The target is a YlmC/YmxH family sporulation protein from an Oscillospiraceae bacterium, and the binder is a nanobody whose three loops, CDR1 to CDR3, do most of the work. These structures and binding outcomes are computed from predicted interfaces; nobody has measured them.

Target: MDTFLKMQKKEVINADDGTRLGYVSDIEIDTQSGSIKAIRIPSSTRAFNLFGKNEDHIIAWERIKKIGDDIILIN

Starting nanobody: QVQLQESGGGLVQAGGSLRLSCAASGSTSGIKSTGWYRQAPGKQRELLASIIRSGRTDYADSVKDRFTISRDNAKNTVYLQINSLKPEDTAVYYCNSFYIDDLGNAELYWGQGTQVTVSS

Predicted starting complex, target first:
């Protein structure tokens, strides 16, 4: 069982190339179903600042391959 | 498995520079990326820079104009050049390797850290 606070301590990493996307800052919930639809990572993470924007990056839940103790793997 | 050894830290005056080294040994062929982090007392560890296998680099906004990550594949060593140092850069600096084995299992390996102290 993970909690939102525990999720915030995990680093999100792309499993294909090892890109370090940053730490979870928020989650998006579909309030009609109660399902988590995405995780959000702050735009201040260098990997997402290539476009010069200060928008959170939204990663769809289905892109998550594995949630470990210290890491969230996506592709 | 992978072992990481940081070196190059020390005491330096404000405005100075250091080159930190992260030497990897063991089964290094599975390393997908290496990142440099720092942690000051009472603060959370923060990612500063990373380099992936293809050579693409990424930097935190706070350091992008002063820090440079690079890699020497022949030596299995990743460097962090840290320039124009300020007292607020004082921290323990760590390297971390993201590793994937032949079965697809992902692991993070941490070095022991190297202390950087910047005096005014």
């Amino acid at each position: 069982m993970d909690t939102f606070l525990k999720m915030q301590k995990k680093e999100v990493i792309n499993a294909d190339d090892g890109t370090r996307l940053g730490y979870v800052s928020d989650i998006e919930i579909d309030t009609q179903s109660g399902s988590i639809k995405a995780i959000r990572i702050p735009s201040s993470t260098r990997a997402f600042n290539l476009f010069g924007k200060n928008e959170d990056h939204i990663i769809a839940w289905e892109r998550i391959k594995k949630i470990g103790d210290d890491i969230i793997l996506i592709n | 498995q992978v072992q990481l050894q940081e070196s190059g830290g020390g005491l330096v005056q404000a405005g100075g520079s250091l080159r930190l080294s992260c030497a990897a040994s063991g089964s290094t062929s599975g390393i997908k990326s290496t990142g440099w982090y720092r942690q000051a007392p009472g603060k959370q560890r923060e990612l500063l820079a990373s380099i992936i296998r293809s050579g693409r680099t990424d930097y935190a906004d706070s350091v992008k104009d002063r820090f440079t990550i690079s890699r020497d594949n022949a030596k299995n060593t990743v460097y962090l050049q840290i320039n124009s140092l300020k007292p607020e850069d004082t921290a323990v600096y760590y390297c971390n390797s993201f590793y994937i084995d032949d079965l697809g299992n992902a692991e993070l390996y941490w070095g022991q850290g190297t202390q950087v102290t910047v005096s005014s």

How does the starting design sit? In the model, binder Phe98 in CDR3 lies against a greasy patch of target Ile13, Ala15, Gly18, Ile71 and Leu73, with binder Ile100 on Ala15 beside it. Binder Ser33 in CDR1 hydrogen-bonds to target Gly18 and Arg20, and binder Asn96 also bonds to Arg20. Binder Tyr37, in the framework, reaches target Glu11 and Arg20. In CDR2, binder Arg56 forms a salt bridge with target Asp17, and binder Asp58 rests on target Ala47. This design is the first current lead.

State how the Tyr99 to Ser mutation, in CDR3, alters the predicted interaction between the binder and the target. It leaves it roughly unaltered, so the current lead stays. Tyr99 has no steady contact with the target, and neither does Ser99. Shrinking a side chain that touches nothing probably costs little.

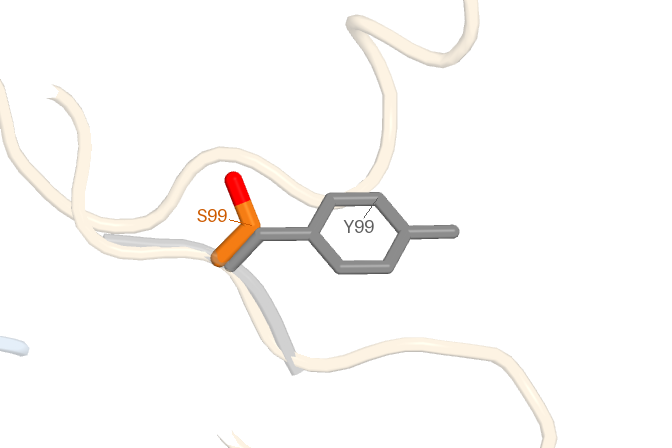
Close-up of Tyr99 to Ser, with the old side chain gray and the new one orange; target residues would be blue, but none is close enough to be drawn. Throughout, dashed lines are the polar contacts of just the one model drawn; only those that persist from model to model count as bonds in the text.

Does the Thr34 to Val mutant, changed in CDR1, retain less predicted affinity for the target than the current lead? No, it retains about the same, and the lead is unchanged. Both Thr34 and Val34 only graze target Arg20, so swapping a polar side chain for a greasy one of similar size likely has little to act on.

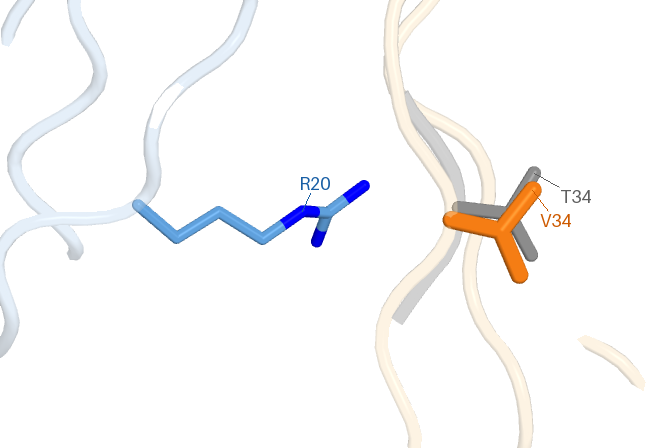
Close-up of Thr34 to Val near target Arg20.

Does predicted binding survive a double mutation, Asp58 to Trp in CDR2 with Phe98 to Ile in CDR3? No, it weakens, and the lead stays. Trp58 loses the contact with target Ala47 and finds no steady replacement. Ile98 keeps Ile13 and gains Arg20, but gives up Ala15, Gly18, Ile71 and Leu73, and the whole pose shifts. A smaller, non-aromatic side chain may fill the greasy patch less well, though the pair can't tell us which mutation does the harm.

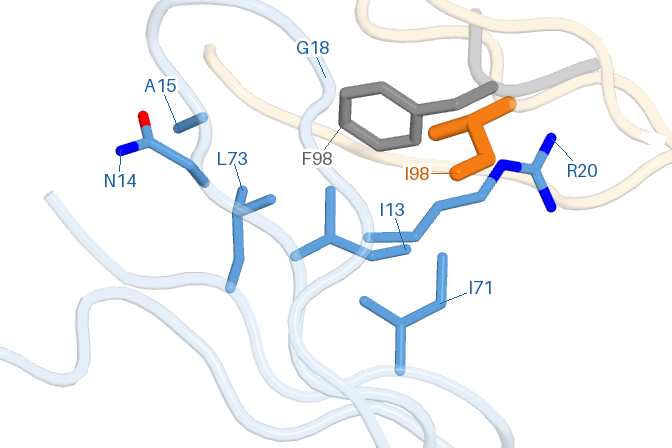
Close-up of Phe98 to Ile, with target Ile13, Ala15, Gly18, Arg20, Ile71 and Leu73 among the residues drawn.

What happens to predicted binding if we go with Asp58 to Tyr in CDR2 and Ser97 to Gln in CDR3? Nothing much; it's roughly unchanged, and so is the lead. Tyr58 trades target Ala47 for Thr19 and Phe48, while residue 97 merely brushes Arg20 before and after. Elsewhere, binder Asn96 loses its backbone hydrogen bond to Arg20 and Phe98 lets go of Ile71, while binder Leu108 picks up Ile13. The gains and losses may simply offset each other.

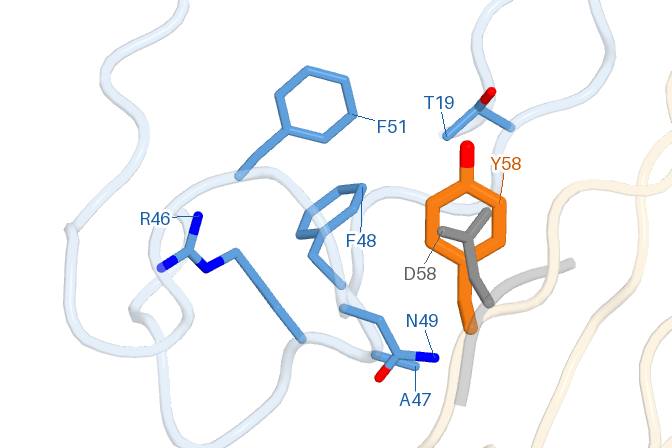
Close-up of Asp58 to Tyr, with target Thr19, Ala47 and Phe48 among the residues drawn.

Will Ile100 to Met, in CDR3, let the binder engage the target more strongly? Yes, more strongly, by prediction, and this mutant becomes the current lead. Ile100 rests on target Ala15, and Met100 does the same, so the listed contacts don't explain the gain. Met is also greasy but longer and more flexible, which may suit this spot.

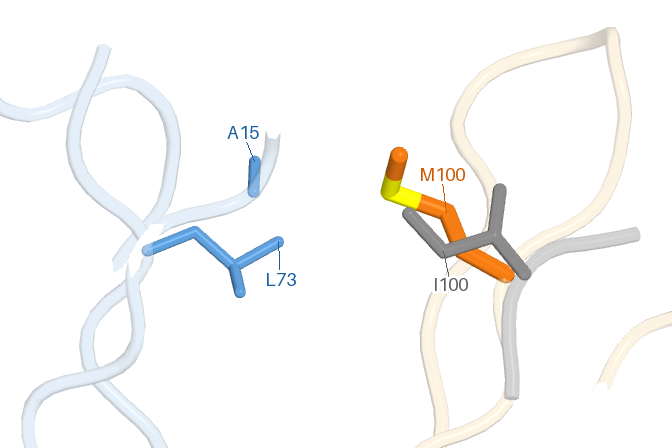
Close-up of Ile100 to Met, with target Ala15 and Leu73 drawn.

Weaker or stronger: the binder with Gly35 to His, in CDR1? Much weaker, the model predicts, so the Met100 design remains the lead. Gly35 has no side chain and only skims target Arg20. His35 presses against Arg20, but binder Ser33 loses both its hydrogen bonds to that residue, and binder Leu47 loses its contact there too. The added bulk probably crowds out better partners.

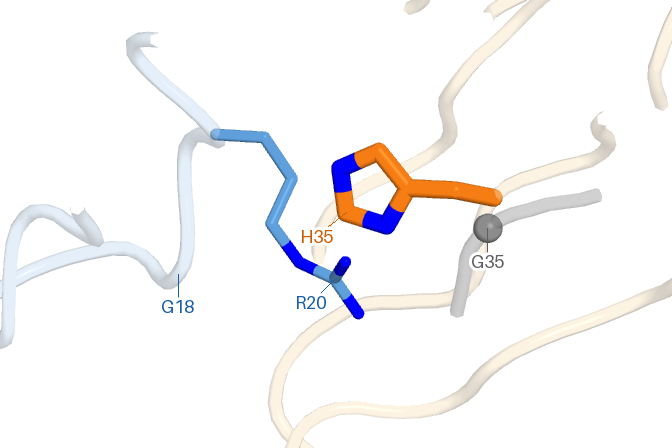
Close-up of Gly35 to His, with target Gly18 and Arg20 drawn.

State how the Tyr59 to Gly mutation, in CDR2, alters the predicted interaction. It leaves it about as it was, and the lead holds. Tyr59 makes only slight contact with target Phe48; Gly59 lightly touches Phe48 and Ala47, and neighbouring binder Ala60 settles on Ala47. Little was resting on the large side chain, which may be why losing it matters so little.

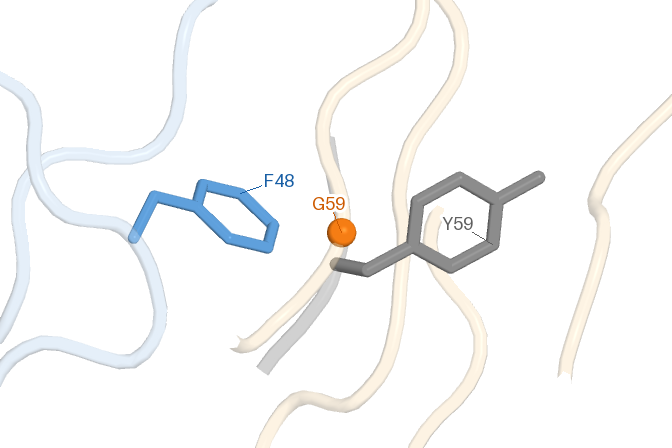
Close-up of Tyr59 to Gly near target Phe48.

Does the double mutant with Met100 to Gln and Leu108 to Ala, both in CDR3, retain less predicted affinity than the current lead? No, it retains about the same, and the lead stays. Gln100 loosens the contact with target Ala15, and Ala108 largely gives up Asp70 and Ile71. Binder Lys32 also loses its hydrogen bond to the backbone of target Asp16, but binder Ala106 gains a backbone hydrogen bond to target Lys66. That new bond may help make up for the losses.

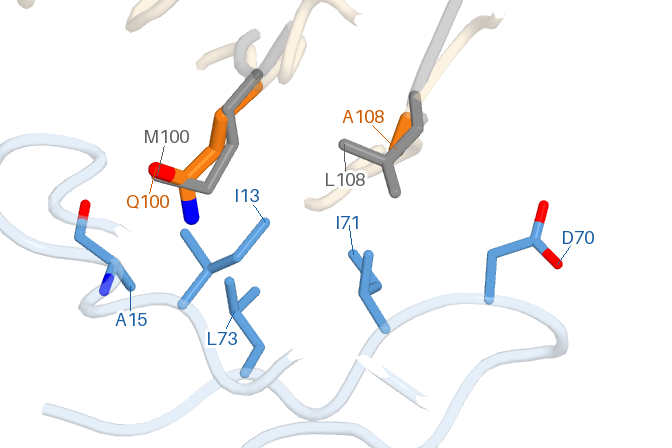
Close-up of Met100 to Gln and Leu108 to Ala, with target Ala15, Asp70, Ile71 and Leu73 among the residues drawn.

Does predicted binding survive Gly35 to Tyr, in CDR1? No, it weakens, and the lead is kept. Tyr35 packs against target Arg20 and hydrogen-bonds to its backbone, yet binder Ser33 again loses both bonds to Arg20, and Lys32 loses its bond to Asp16. As with His35, a big side chain here seems to displace its neighbours' contacts.

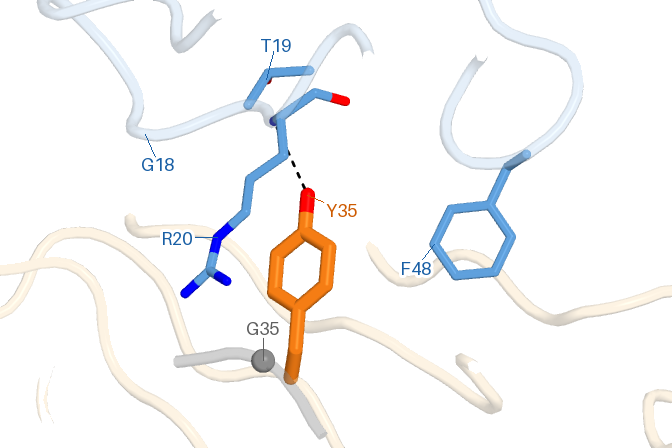
Close-up of Gly35 to Tyr, with target Gly18, Thr19, Arg20 and Phe48 drawn.

What happens to predicted binding if we combine Thr34 to Ser in CDR1 with Tyr59 to Val in CDR2? It stays roughly level, and the lead doesn't change. Ser34 grazes target Arg20 just as Thr34 does, and Val59 drops the faint touch on Phe48. Binder Leu47 also leaves Ala47 and Phe48, and binder Ser50 leaves Phe48. Those losses would suggest some weakening, so the contacts don't fully explain the result.

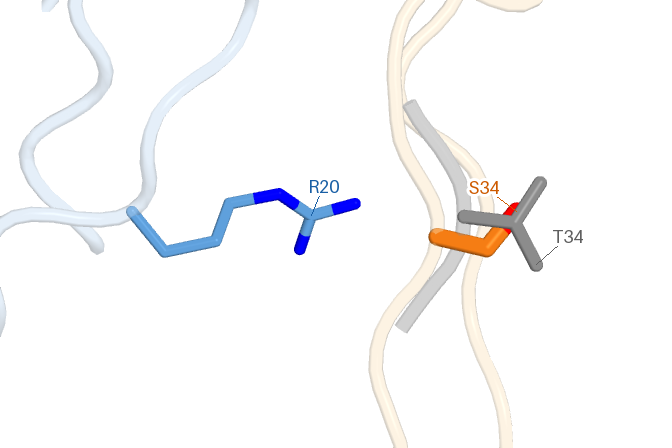
Close-up of Thr34 to Ser near target Arg20.

Will Ser33 to Asp in CDR1, together with Arg56 to Tyr in CDR2, let the binder engage the target more strongly? No, far less strongly, by prediction, and the lead stands. Ser33 bonds to target Gly18 and Arg20, while Arg56 pairs with Asp17 and bonds to Thr19. With both changed, the model can't settle on a reliable placement, so there are no new contacts to compare. Losing the positive charge opposite Asp17 is one plausible cost, but the two mutations aren't separated here.

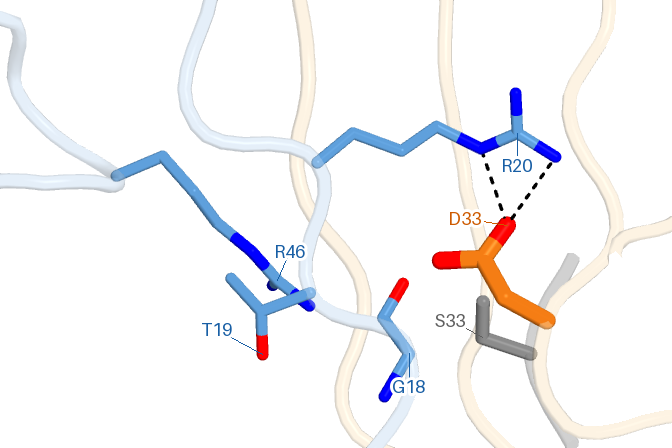
Close-up of Ser33 to Asp, with target Gly18, Thr19, Arg20 and Arg46 drawn.

Weaker or stronger: the binder with Phe98 to Tyr, in CDR3? Much weaker, according to the prediction, and the lead remains. Tyr98 keeps target Ile13, Gly18, Ile71 and Leu73 and even adds a hydrogen bond to the backbone of Ala15. Yet the pose shifts, and binder Leu47 and Ser50 lose their contacts around Ala47 and Phe48. Placing a polar hydroxyl in a greasy patch may be the problem, though the local contacts alone wouldn't predict so large a drop.

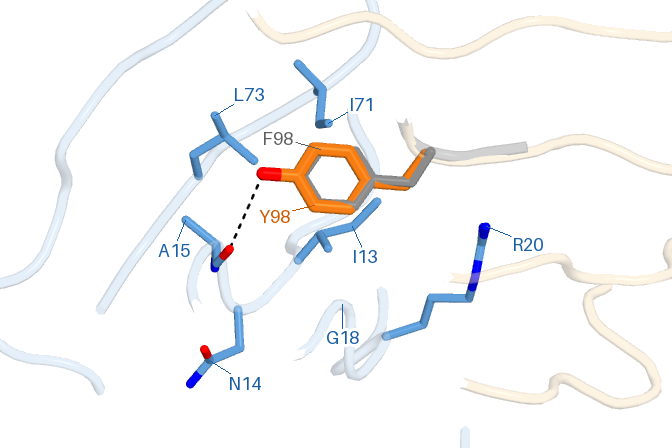
Close-up of Phe98 to Tyr, with target Ile13, Ala15, Gly18, Ile71 and Leu73 among the residues drawn.

State how Lys32 to Met and Gly35 to Gln, both in CDR1, alter the predicted interaction. They diminish it, and the lead is unchanged. Lys32 hydrogen-bonds to the backbone of target Ala15 and Asp16; Met32 can't, and packs on Asp17 instead. Gln35 leans on Arg20, while binder Ser33 and Asn96 lose backbone bonds to that residue and Phe98 loses Ile71. Swapping a charged side chain for a greasy one beside acidic residues probably doesn't help, but the blame can't be divided.

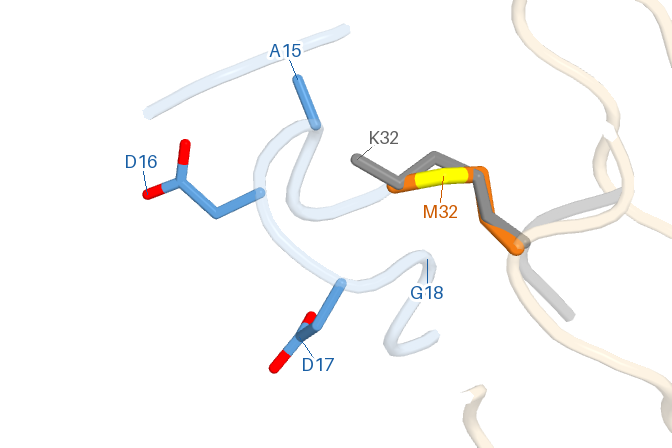
Close-up of Lys32 to Met, with target Ala15, Asp16, Asp17 and Gly18 drawn.

Does the Ser33 to Arg mutant, changed in CDR1, retain less predicted affinity than the current lead? Yes, far less, so the lead stays. Ser33 is small and sits in close contact with target Gly18 and Arg20. With Arg33, the model again finds no trustworthy placement. A long, positive side chain facing positive Arg20 is likely a poor fit in both size and charge.

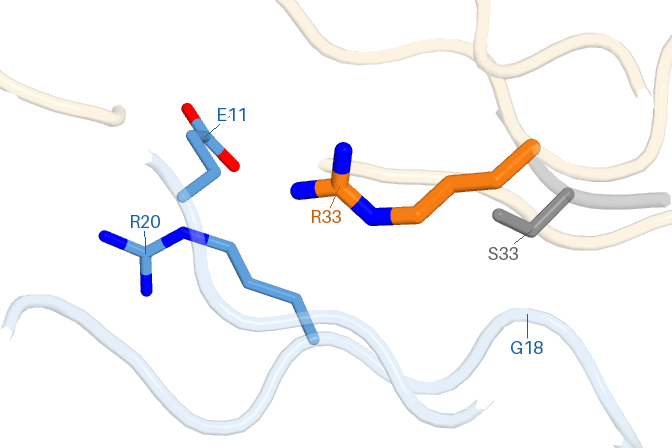
Close-up of Ser33 to Arg, with target Glu11, Gly18 and Arg20 drawn.

Does predicted binding survive Ile52 to His in CDR2 with Leu108 to Ala in CDR3? Yes, and it improves; this double mutant becomes the current lead. Ile52 packs on target Asp17, whereas His52 hydrogen-bonds to the backbone of Asp17 and packs on Thr19. Ala108 barely touches Ile71, while binder Ala106 gains a backbone bond to Lys66. His, both polar and aromatic, may suit this spot better than Ile, but the mutations arrive together, so the credit is shared.

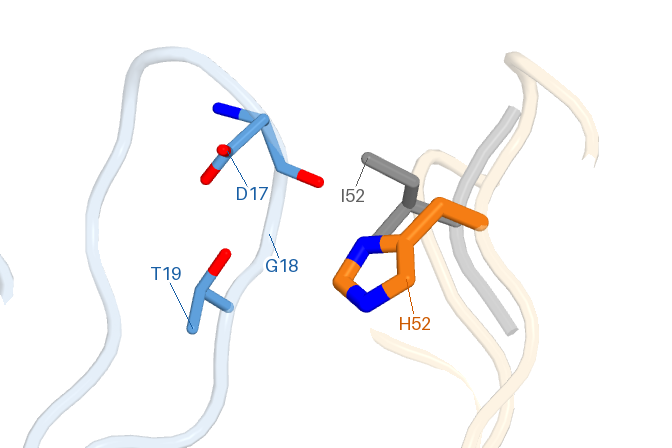
Close-up of Ile52 to His, with target Asp17, Gly18 and Thr19 drawn.

What happens to predicted binding if we then go with His52 to Asn, in CDR2? It gets much weaker, and the lead with His52 is kept. Asn52 still hydrogen-bonds to the backbone of target Asp17 but loses the packing on Thr19, and binder Lys32 loses its bonds to Ala15 and Asp16. Asn is smaller and lacks the aromatic ring, which may be why it can't stand in for His.

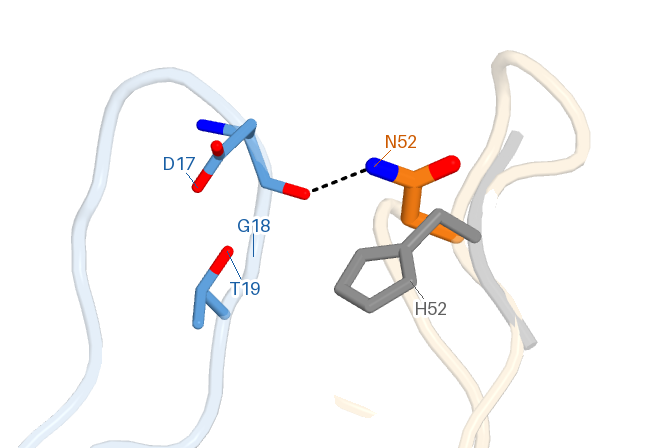
Close-up of His52 to Asn, with target Asp17, Gly18 and Thr19 drawn.

Which design finishes as the overall best? It is the starting nanobody carrying Ile100 to Met, Ile52 to His and Leu108 to Ala. It is predicted to bind far better than the start, with moderate confidence in its modelled interface.

Final nanobody: QVQLQESGGGLVQAGGSLRLSCAASGSTSGIKSTGWYRQAPGKQRELLASIHRSGRTDYADSVKDRFTISRDNAKNTVYLQINSLKPEDTAVYYCNSFYMDDLGNAEAYWGQGTQVTVSS

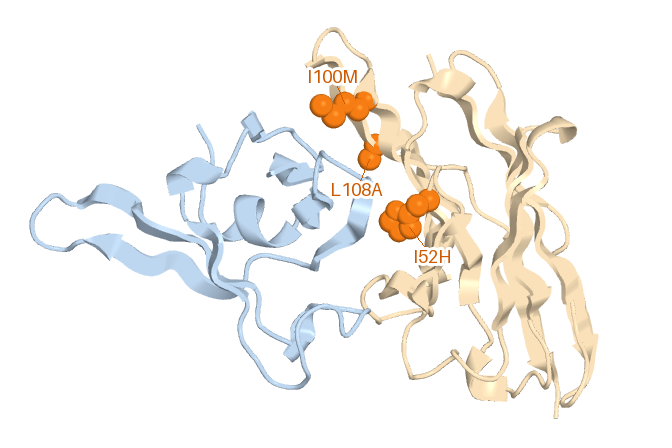
The whole final complex, with the target pale blue, the binder pale orange, and the side chains that differ from the start shown as orange spheres.

So what does this target want from a binder? The predictions favor a flat, greasy aromatic at position 98, over target Ile13, Gly18, Ile71 and Leu73: Tyr is much worse there, and Ile fares badly in a pair. They favor small Ser at 33, beside Gly18 and Arg20, and Gly at 35, where His and Tyr each disturb Ser33's bonds. At 52, His is clearly preferred to Asn, while its advantage over Ile is seen only alongside Leu108 to Ala. Met beats Ile at 100, for reasons the contacts don't show. Positive Lys32 and Arg56 look well matched to the stretch around Asp16 and Asp17, but each was replaced only as part of a pair, so their value is less certain. Positions 34, 59 and 99 tolerate change, probably because they touch the target so little. What to avoid, on these predictions, is bulk at 35, a long or charged side chain at 33, and a polar group added to the aromatic at 98.